Interviewer: What surface does the binder cover on this target, a bacterial helix-turn-helix protein? The binder is an antibody Fv, and these are the sequences.

Target: MSQTGLGVALKTLRERRTLSLREIGQLSSVDHAYVHRLESGEKANPSPDLIEKLLRVLKPIERDAALVMWLVDHAEADSRLVEFVLNEPSITIDIFSAAAGVRHRGNARPDPATLIARIKRAFEDEDEDEDEDEDEDEDEDD

Starting design: VH: QITLKESGPTLVKPTQTLTLTCTFSGFSLSTGYVQVSWIRQPPGKALEWLALIRRDDKKENNPSLKSRLTVTKDTSKNQVVLTMTNMDPVDTATYYCARSGYNYAFDYWGQGTLVTVSS VL: DIQMTQSPSSLSTSVGDRVTITCRASQGISDNLAWYQQKPGKAPKLLIYEASRLQSGVASRFSGSGSGTDFTFTISSLQPEDVATYFCQQAKDPPTTFGQGTKLEIK

A model of the two together, with the target as the first chain:
Amino acid sequence: MSQTGLGVALKTLRERRTLSLREIGQLSSVDHAYVHRLESGEKANPSPDLIEKLLRVLKPIERDAALVMWLVDHAEADSRLVEFVLNEPSITIDIFSAAAGVRHRGNARPDPATLIARIKRAFEDEDEDEDEDEDEDEDEDD
Amino acid sequence: QITLKESGPTLVKPTQTLTLTCTFSGFSLSTGYVQVSWIRQPPGKALEWLALIRRDDKKENNPSLKSRLTVTKDTSKNQVVLTMTNMDPVDTATYYCARSGYNYAFDYWGQGTLVTVSS
Amino acid sequence: DIQMTQSPSSLSTSVGDRVTITCRASQGISDNLAWYQQKPGKAPKLLIYEASRLQSGVASRFSGSGSGTDFTFTISSLQPEDVATYFCQQAKDPPTTFGQGTKLEIK
Repeated sequence: MSQTGLGVALKTLRERRTLSLREIGQLSSVDHAYVHRLESGEKANPSPDLIEKLLRVLKPIERDAALVMWLVDHAEADSRLVEFVLNEPSITIDIFSAAAGVRHRGNARPDPATLIARIKRAFEDEDEDEDEDEDEDEDEDD
Repeated sequence: QITLKESGPTLVKPTQTLTLTCTFSGFSLSTGYVQVSWIRQPPGKALEWLALIRRDDKKENNPSLKSRLTVTKDTSKNQVVLTMTNMDPVDTATYYCARSGYNYAFDYWGQGTLVTVSS
Repeated sequence: DIQMTQSPSSLSTSVGDRVTITCRASQGISDNLAWYQQKPGKAPKLLIYEASRLQSGVASRFSGSGSGTDFTFTISSLQPEDVATYFCQQAKDPPTTFGQGTKLEIK
């Protein structure tokens, strides 16, 4: 089984905290062999309650907790995008989830940085258009 | 986009009960992976954490003050409320609400409100 | 409670200087340490979390290091706008606790 986005996220966060599989298992009361299978992609669809136990031990920032929980339900997420976003804490969950939802053909997937930059521009343009469209529509009639 | 703001009385007499409201926007305590805390700072002194409330309704109070503190939330109004009983002049401080992830690092703070306790 | 001891309590130095502030926890806290900047009349601002991770939007001249009980906060090149009080915080377990602060001034 190839490593999933969730598996990449859990392994990355665990290693950042300098925790072994046995240590996170003991502290969370989750079987460390099961954690290993989540990280490797051998297991999928963990319960939200199990992931919450892991998050209490991992102690992530809000964005990373949201990322992990989103990935529980999105097994198809590109693990390379997940790894990139985990190293860029300024990227919001909204930008990440939008980027993860972009469909690609075969090997035509853009690099994560390019994809994220594109999504950020789209979000900035939407915010400006919503505020200015009301005012500009009135001015354009003149 | 994320903001928090404290509101409530700025002057309280000894023995009275203080009620402070934290109104926030840009995140949800019911669906977000955050905790909201109350933290105070007496003039010229260190910050002191008072209490928190989490998305799962779990609450924690500073043990040194636990019998005096009640924290509640109204997620439909994006509000957290601190009640602190039996106020004393030593409780004079700036009171903040702040949020954190599971890591207890407070990434967003309200502006704070100075509460003076005097007769 | 985990006590946090900061050193020095105050520091006066020149623009462009390297600034170092230390923080010691009374027991091991792994990497669960945060650093804050507070200007007079303002709320604290988070600079560093998990001992060494820079908060989004914070200038790269700020850094943190350490693990266990001994932690260091560094400003690589002091700027005029860095005049403030700096606090460490143990973020391991409630009650989370803060250092007394280090007042930083420019001479």

Designer: It covers a largely charged patch of the target: helical R16, R17, E52, L55 and R56, a loop from K59 to I61, then helical E62, A65, A66 and M69. Binder residues carry HC or LC for heavy or light chain, numbered sequentially along each; unprefixed residues are the target's. Every structure and binding outcome here is computed, not measured.

Interviewer: Each trial edits the best design so far, the working design. Rate LC R53D as positive, negative, or null for affinity.

Designer: Negative, most likely. LC R53, in CDR-L2, rests against R16 despite their like charges. Aspartate offers the opposite charge but finds no steady contact, perhaps because it is too short. The salt bridge from HC D56 to R56 also disappears.

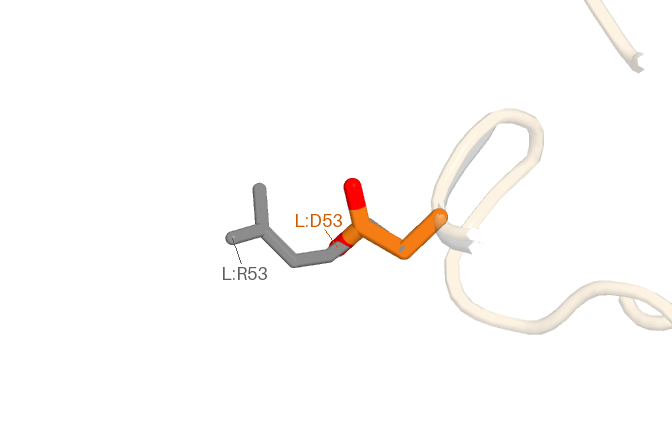
LC R53D, with the old binder laid onto the new pose, old side chain gray and new orange; target residues, blue in close-ups, are too distant to appear. In every panel, a dashed line is a polar contact in that particular model; a bond that most other predictions lack is treated as absent in the text.

Interviewer: What is the expected binding outcome of HC Y102F?

Designer: Probably diminished binding. This CDR-H3 tyrosine lies against E52, L55, R56, K59 and P60, hydrogen bonds to E52, and pairs backbones with P60. Phenylalanine keeps only the packing with E52 and L55, and the pose shifts. The hydroxyl seems to hold the ring in place.

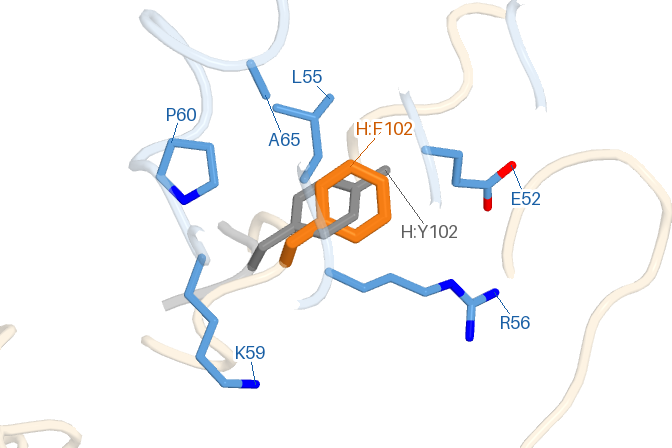
HC Y102F among target E52, L55, R56, K59 and P60.

Interviewer: Does LC Y49N improve binding to the target?

Designer: No, a large predicted regression. This framework tyrosine leans on I61, which asparagine only grazes, and CDR-L2 loses its packing against R16 and R17. A broad ring probably covers the hydrophobic isoleucine better than a small amide can.

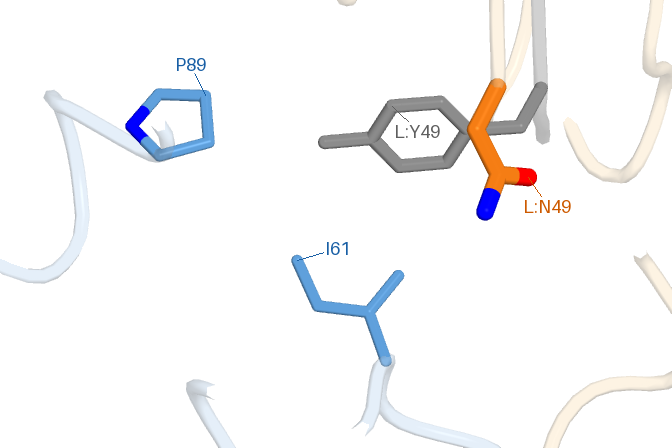
LC Y49N with target I61 and P89.

Interviewer: How do you rate HC N103T for affinity?

Designer: Strongly negative, most likely. In CDR-H3, the asparagine fits along K59, P60 and I61, with a backbone hydrogen bond to P60. Threonine touches only K59. Its branch near the backbone may spoil that close fit.

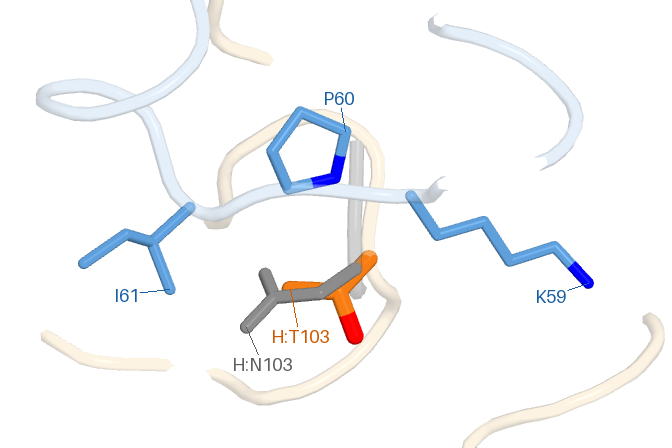
HC N103T beside target K59, P60 and I61.

Interviewer: What outcome is expected from HC Y102E?

Designer: Probably much weaker binding. The binder has no reliable pose, so there are no new contacts to interpret. Plausibly it suffers both from losing the ring and from bringing a negative charge toward E52.

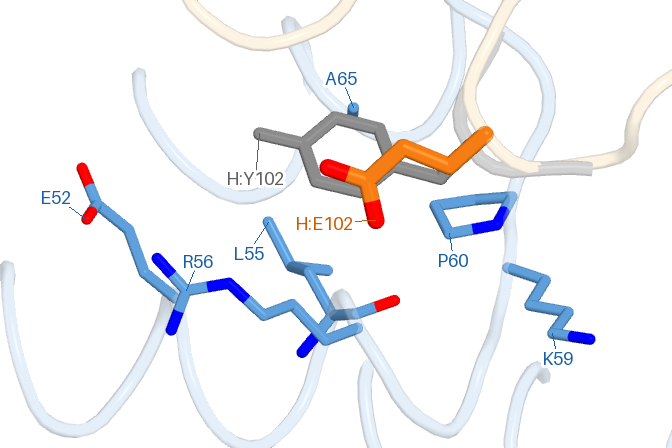
HC Y102E with target E52, L55, R56, K59 and P60.

Interviewer: Is LC N32W an improvement?

Designer: No, a predicted regression. The CDR-L1 asparagine hydrogen bonds to R17. Tryptophan instead lies against R56 and K59 in a different pose, suggesting that the original arrangement cannot accommodate its bulk.

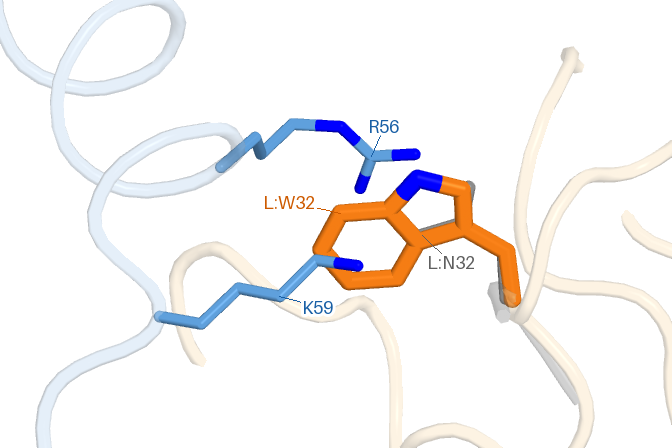
LC N32W with target R56 and K59, the old binder laid onto the new pose.

Interviewer: Is HC Y33D positive, negative, or null?

Designer: Strongly negative, by prediction. This CDR-H1 tyrosine covers A65, A66 and M69, whereas aspartate reaches only A65. The backbone bond between HC Y102 and P60 goes too. A short, charged group is probably a poor match for this nonpolar helix face.

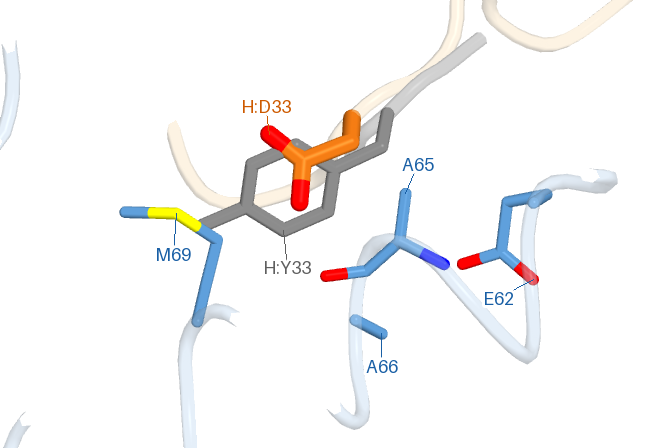
HC Y33D near target E62, A65, A66 and M69.

Interviewer: What should HC N103L do to binding?

Designer: Probably diminish it greatly. The asparagine's fit along the target loop gives way to no dependable pose. Leucine is roughly similar in size, so the amide's polarity or flat shape may matter.

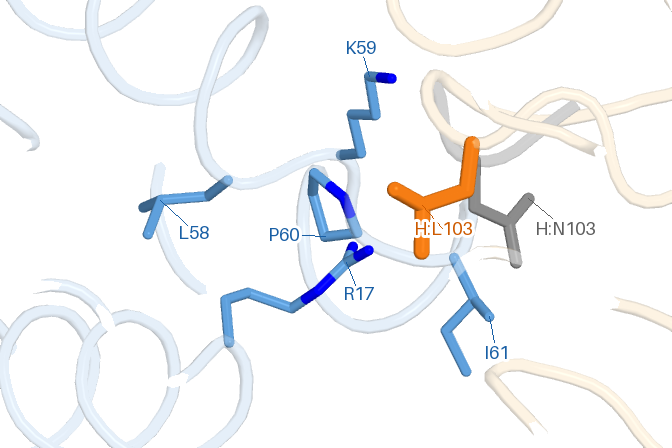
HC N103L laid onto the earlier pose, with target R17, K59, P60 and I61.

Interviewer: Does LC N32K improve binding?

Designer: No, the prediction is a large regression, with no trustworthy placement of the binder. Replacing R17's hydrogen bond partner with a longer, positive side chain could cause repulsion from R17 and K59.

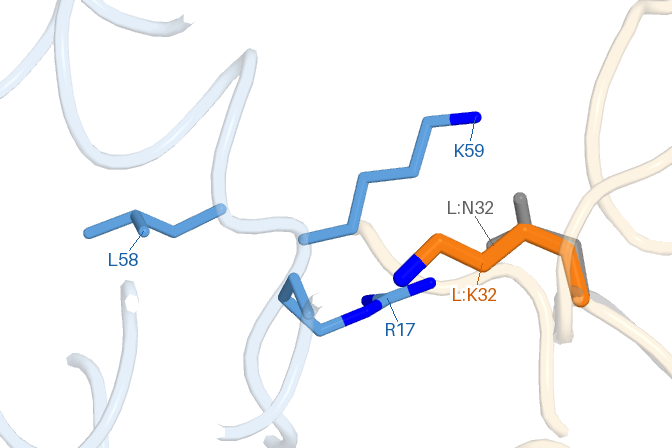
LC N32K laid onto the earlier pose, with target R17, L58 and K59.

Interviewer: Rate LC N32D for affinity.

Designer: Negative, most likely. Aspartate exchanges the hydrogen bond to R17 for salt bridges with R17 and K59, and the LC A91 backbone gains a bond to K59. That looks favorable, so the contacts don't explain the result.

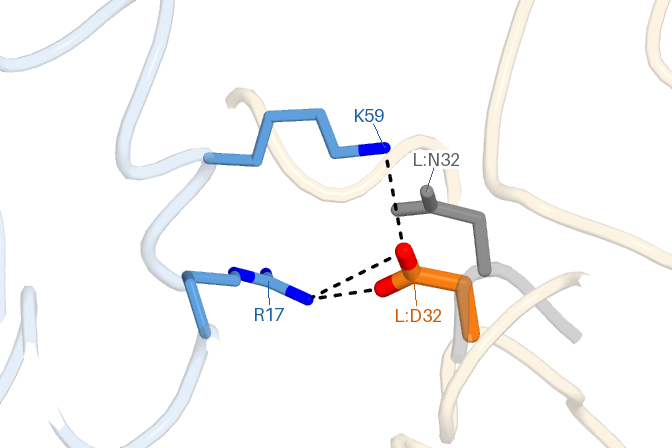
LC N32D with target R17 and K59.

Interviewer: What is the expected outcome of HC D56E?

Designer: Probably improved binding, and the edit enters the working design. This CDR-H2 position gives up its salt bridge to R56 and sits near the like-charged D49, while HC R55 loses its bridge to E52. However, HC E60 now pairs with R56, and the LC A91 backbone bonds to K59. Any benefit may come from that rearrangement, though the contacts give no clear cause.

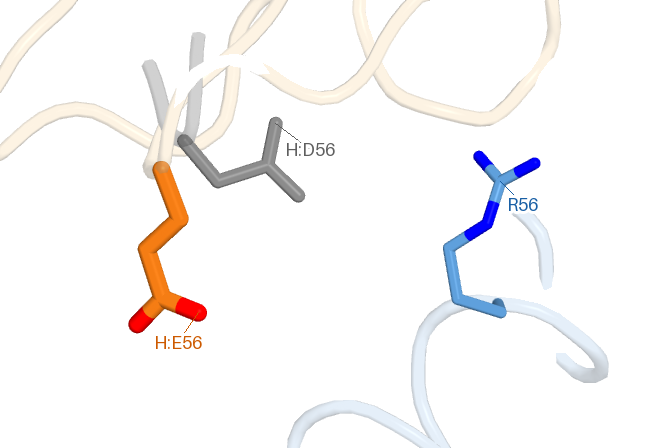
HC D56E with target R56.

Interviewer: Does HC N103F improve on that design?

Designer: No, a large predicted regression, without a credible pose. The ring may be too bulky for the place where asparagine meets K59, P60 and I61. Like threonine and leucine, it also lacks the amide.

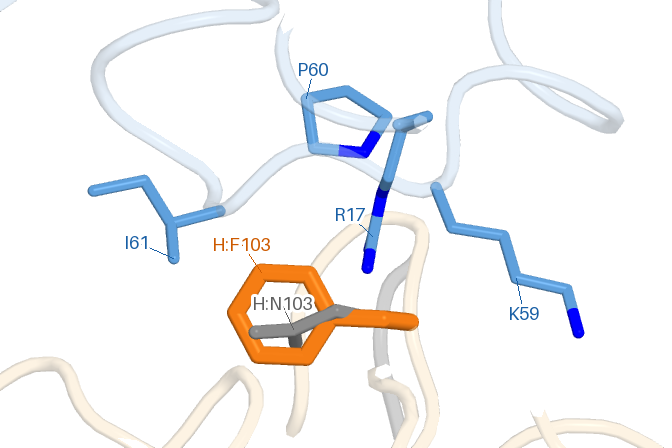
HC N103F laid onto the earlier pose, with target R17, K59, P60 and I61.

Interviewer: How does HC Y102E rate with HC D56E present?

Designer: Strongly negative, most likely. The tyrosine still bonds to E52 and lies along L55, R56 and K59 in the working design, and glutamate again leaves the pose unresolved. The CDR-H2 edit apparently cannot compensate.

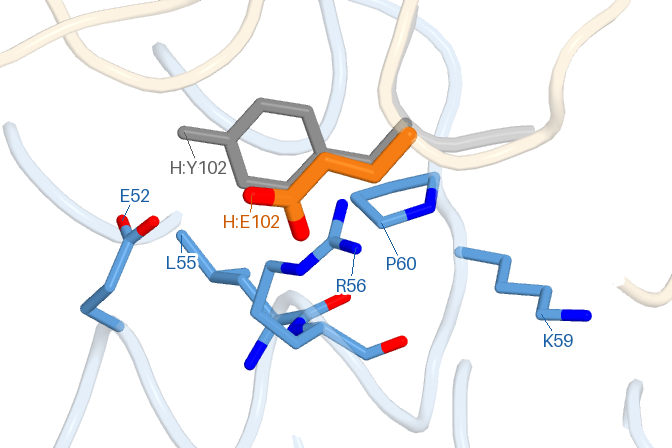
HC Y102E laid onto the earlier pose, with target E52, L55, R56, K59 and P60.

Interviewer: What is expected from HC Q35D?

Designer: Probably improved binding, so it joins HC D56E in the working design. The CDR-H1 glutamine's hydrogen bond to R56 becomes a salt bridge, while HC E60 releases that arginine. HC R55 regains E52, though HC E56 now sits near that acid too, and HC F27 meets E62. Giving R56 a charged partner here is a plausible source of the gain.

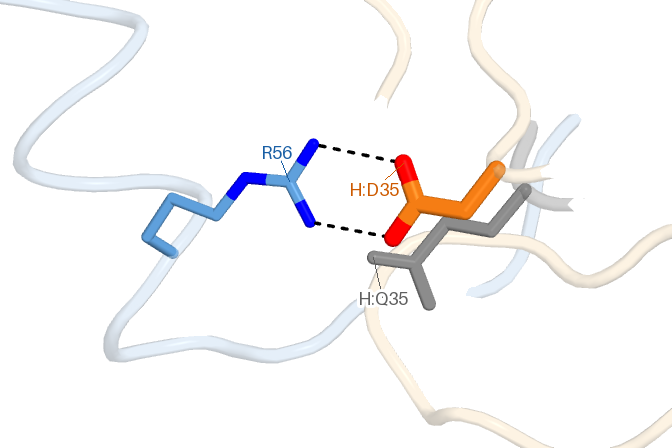
HC Q35D with target R56.

Interviewer: Is HC D35R an improvement?

Designer: No, a large regression is predicted. The bridging aspartate is gone and no reliable pose emerges. Aspartate ranks above glutamine here and arginine fares badly, which fits a position that responds to the positive charge of R56.

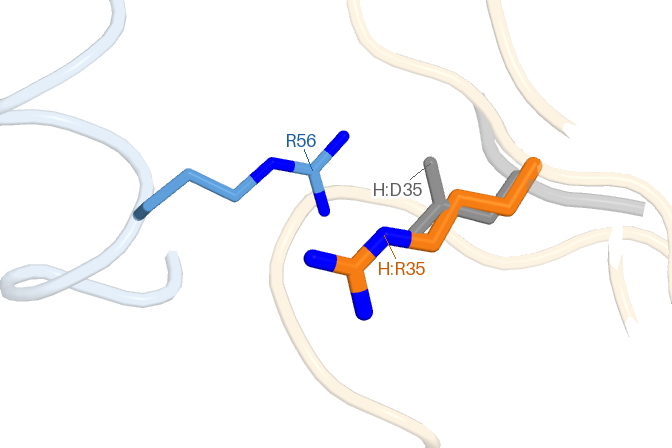
HC D35R laid onto the earlier pose, with target R56.

Interviewer: Rate LC Y49N in this working design.

Designer: Strongly negative, most likely. Asparagine again only brushes I61, CDR-L2 again loses its packing with R16 and R17, and HC F27 leaves E62. The repetition suggests that the tyrosine also supports neighboring contacts.

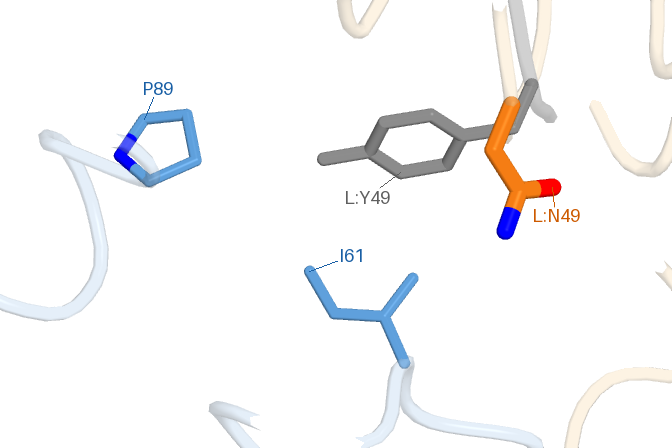
LC Y49N with target I61 and P89.

Interviewer: Which design comes out best overall?

Designer: HC D56E + HC Q35D, which is predicted to bind better than the start and has a confidently modelled interface. In that model, both new acids form salt bridges with R56.

Final design: VH: QITLKESGPTLVKPTQTLTLTCTFSGFSLSTGYVDVSWIRQPPGKALEWLALIRREDKKENNPSLKSRLTVTKDTSKNQVVLTMTNMDPVDTATYYCARSGYNYAFDYWGQGTLVTVSS VL: DIQMTQSPSSLSTSVGDRVTITCRASQGISDNLAWYQQKPGKAPKLLIYEASRLQSGVASRFSGSGSGTDFTFTISSLQPEDVATYFCQQAKDPPTTFGQGTKLEIK

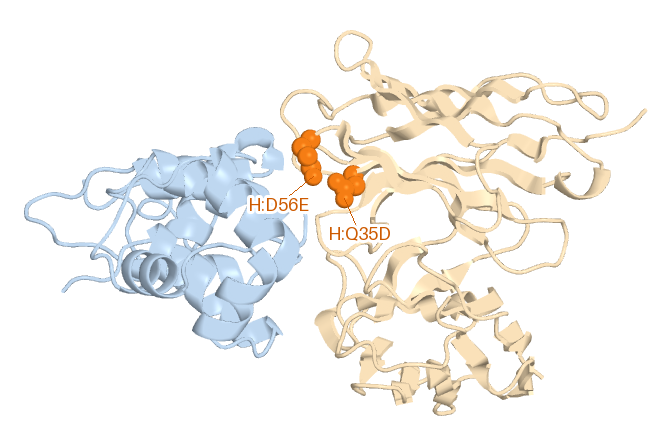
The whole final complex, target pale blue and binder pale orange, with HC Q35D and HC D56E as orange spheres.

Interviewer: What does this target want from a binder?

Designer: The predictions favor tyrosine at HC 102, with both ring and hydroxyl, and asparagine at HC 103, the pair lying against the target loop around P60. They favor tyrosines over the nonpolar spots, HC Y33 on A65, A66 and M69 and LC Y49 on I61. Around R56 they favor acids, aspartate at HC 35 and glutamate at HC 56. Near R16 and R17, they favor keeping LC R53 and the neutral LC N32.

They disfavor trading those rings for small polar groups, putting branched or hydrophobic side chains at HC 103, adding bulk at LC 32, and placing positive charge at HC 35 or LC 32. Opposite charge alone is no guarantee: aspartate near a target arginine is predicted to help at HC 35 but to hurt at LC 32 and LC 53.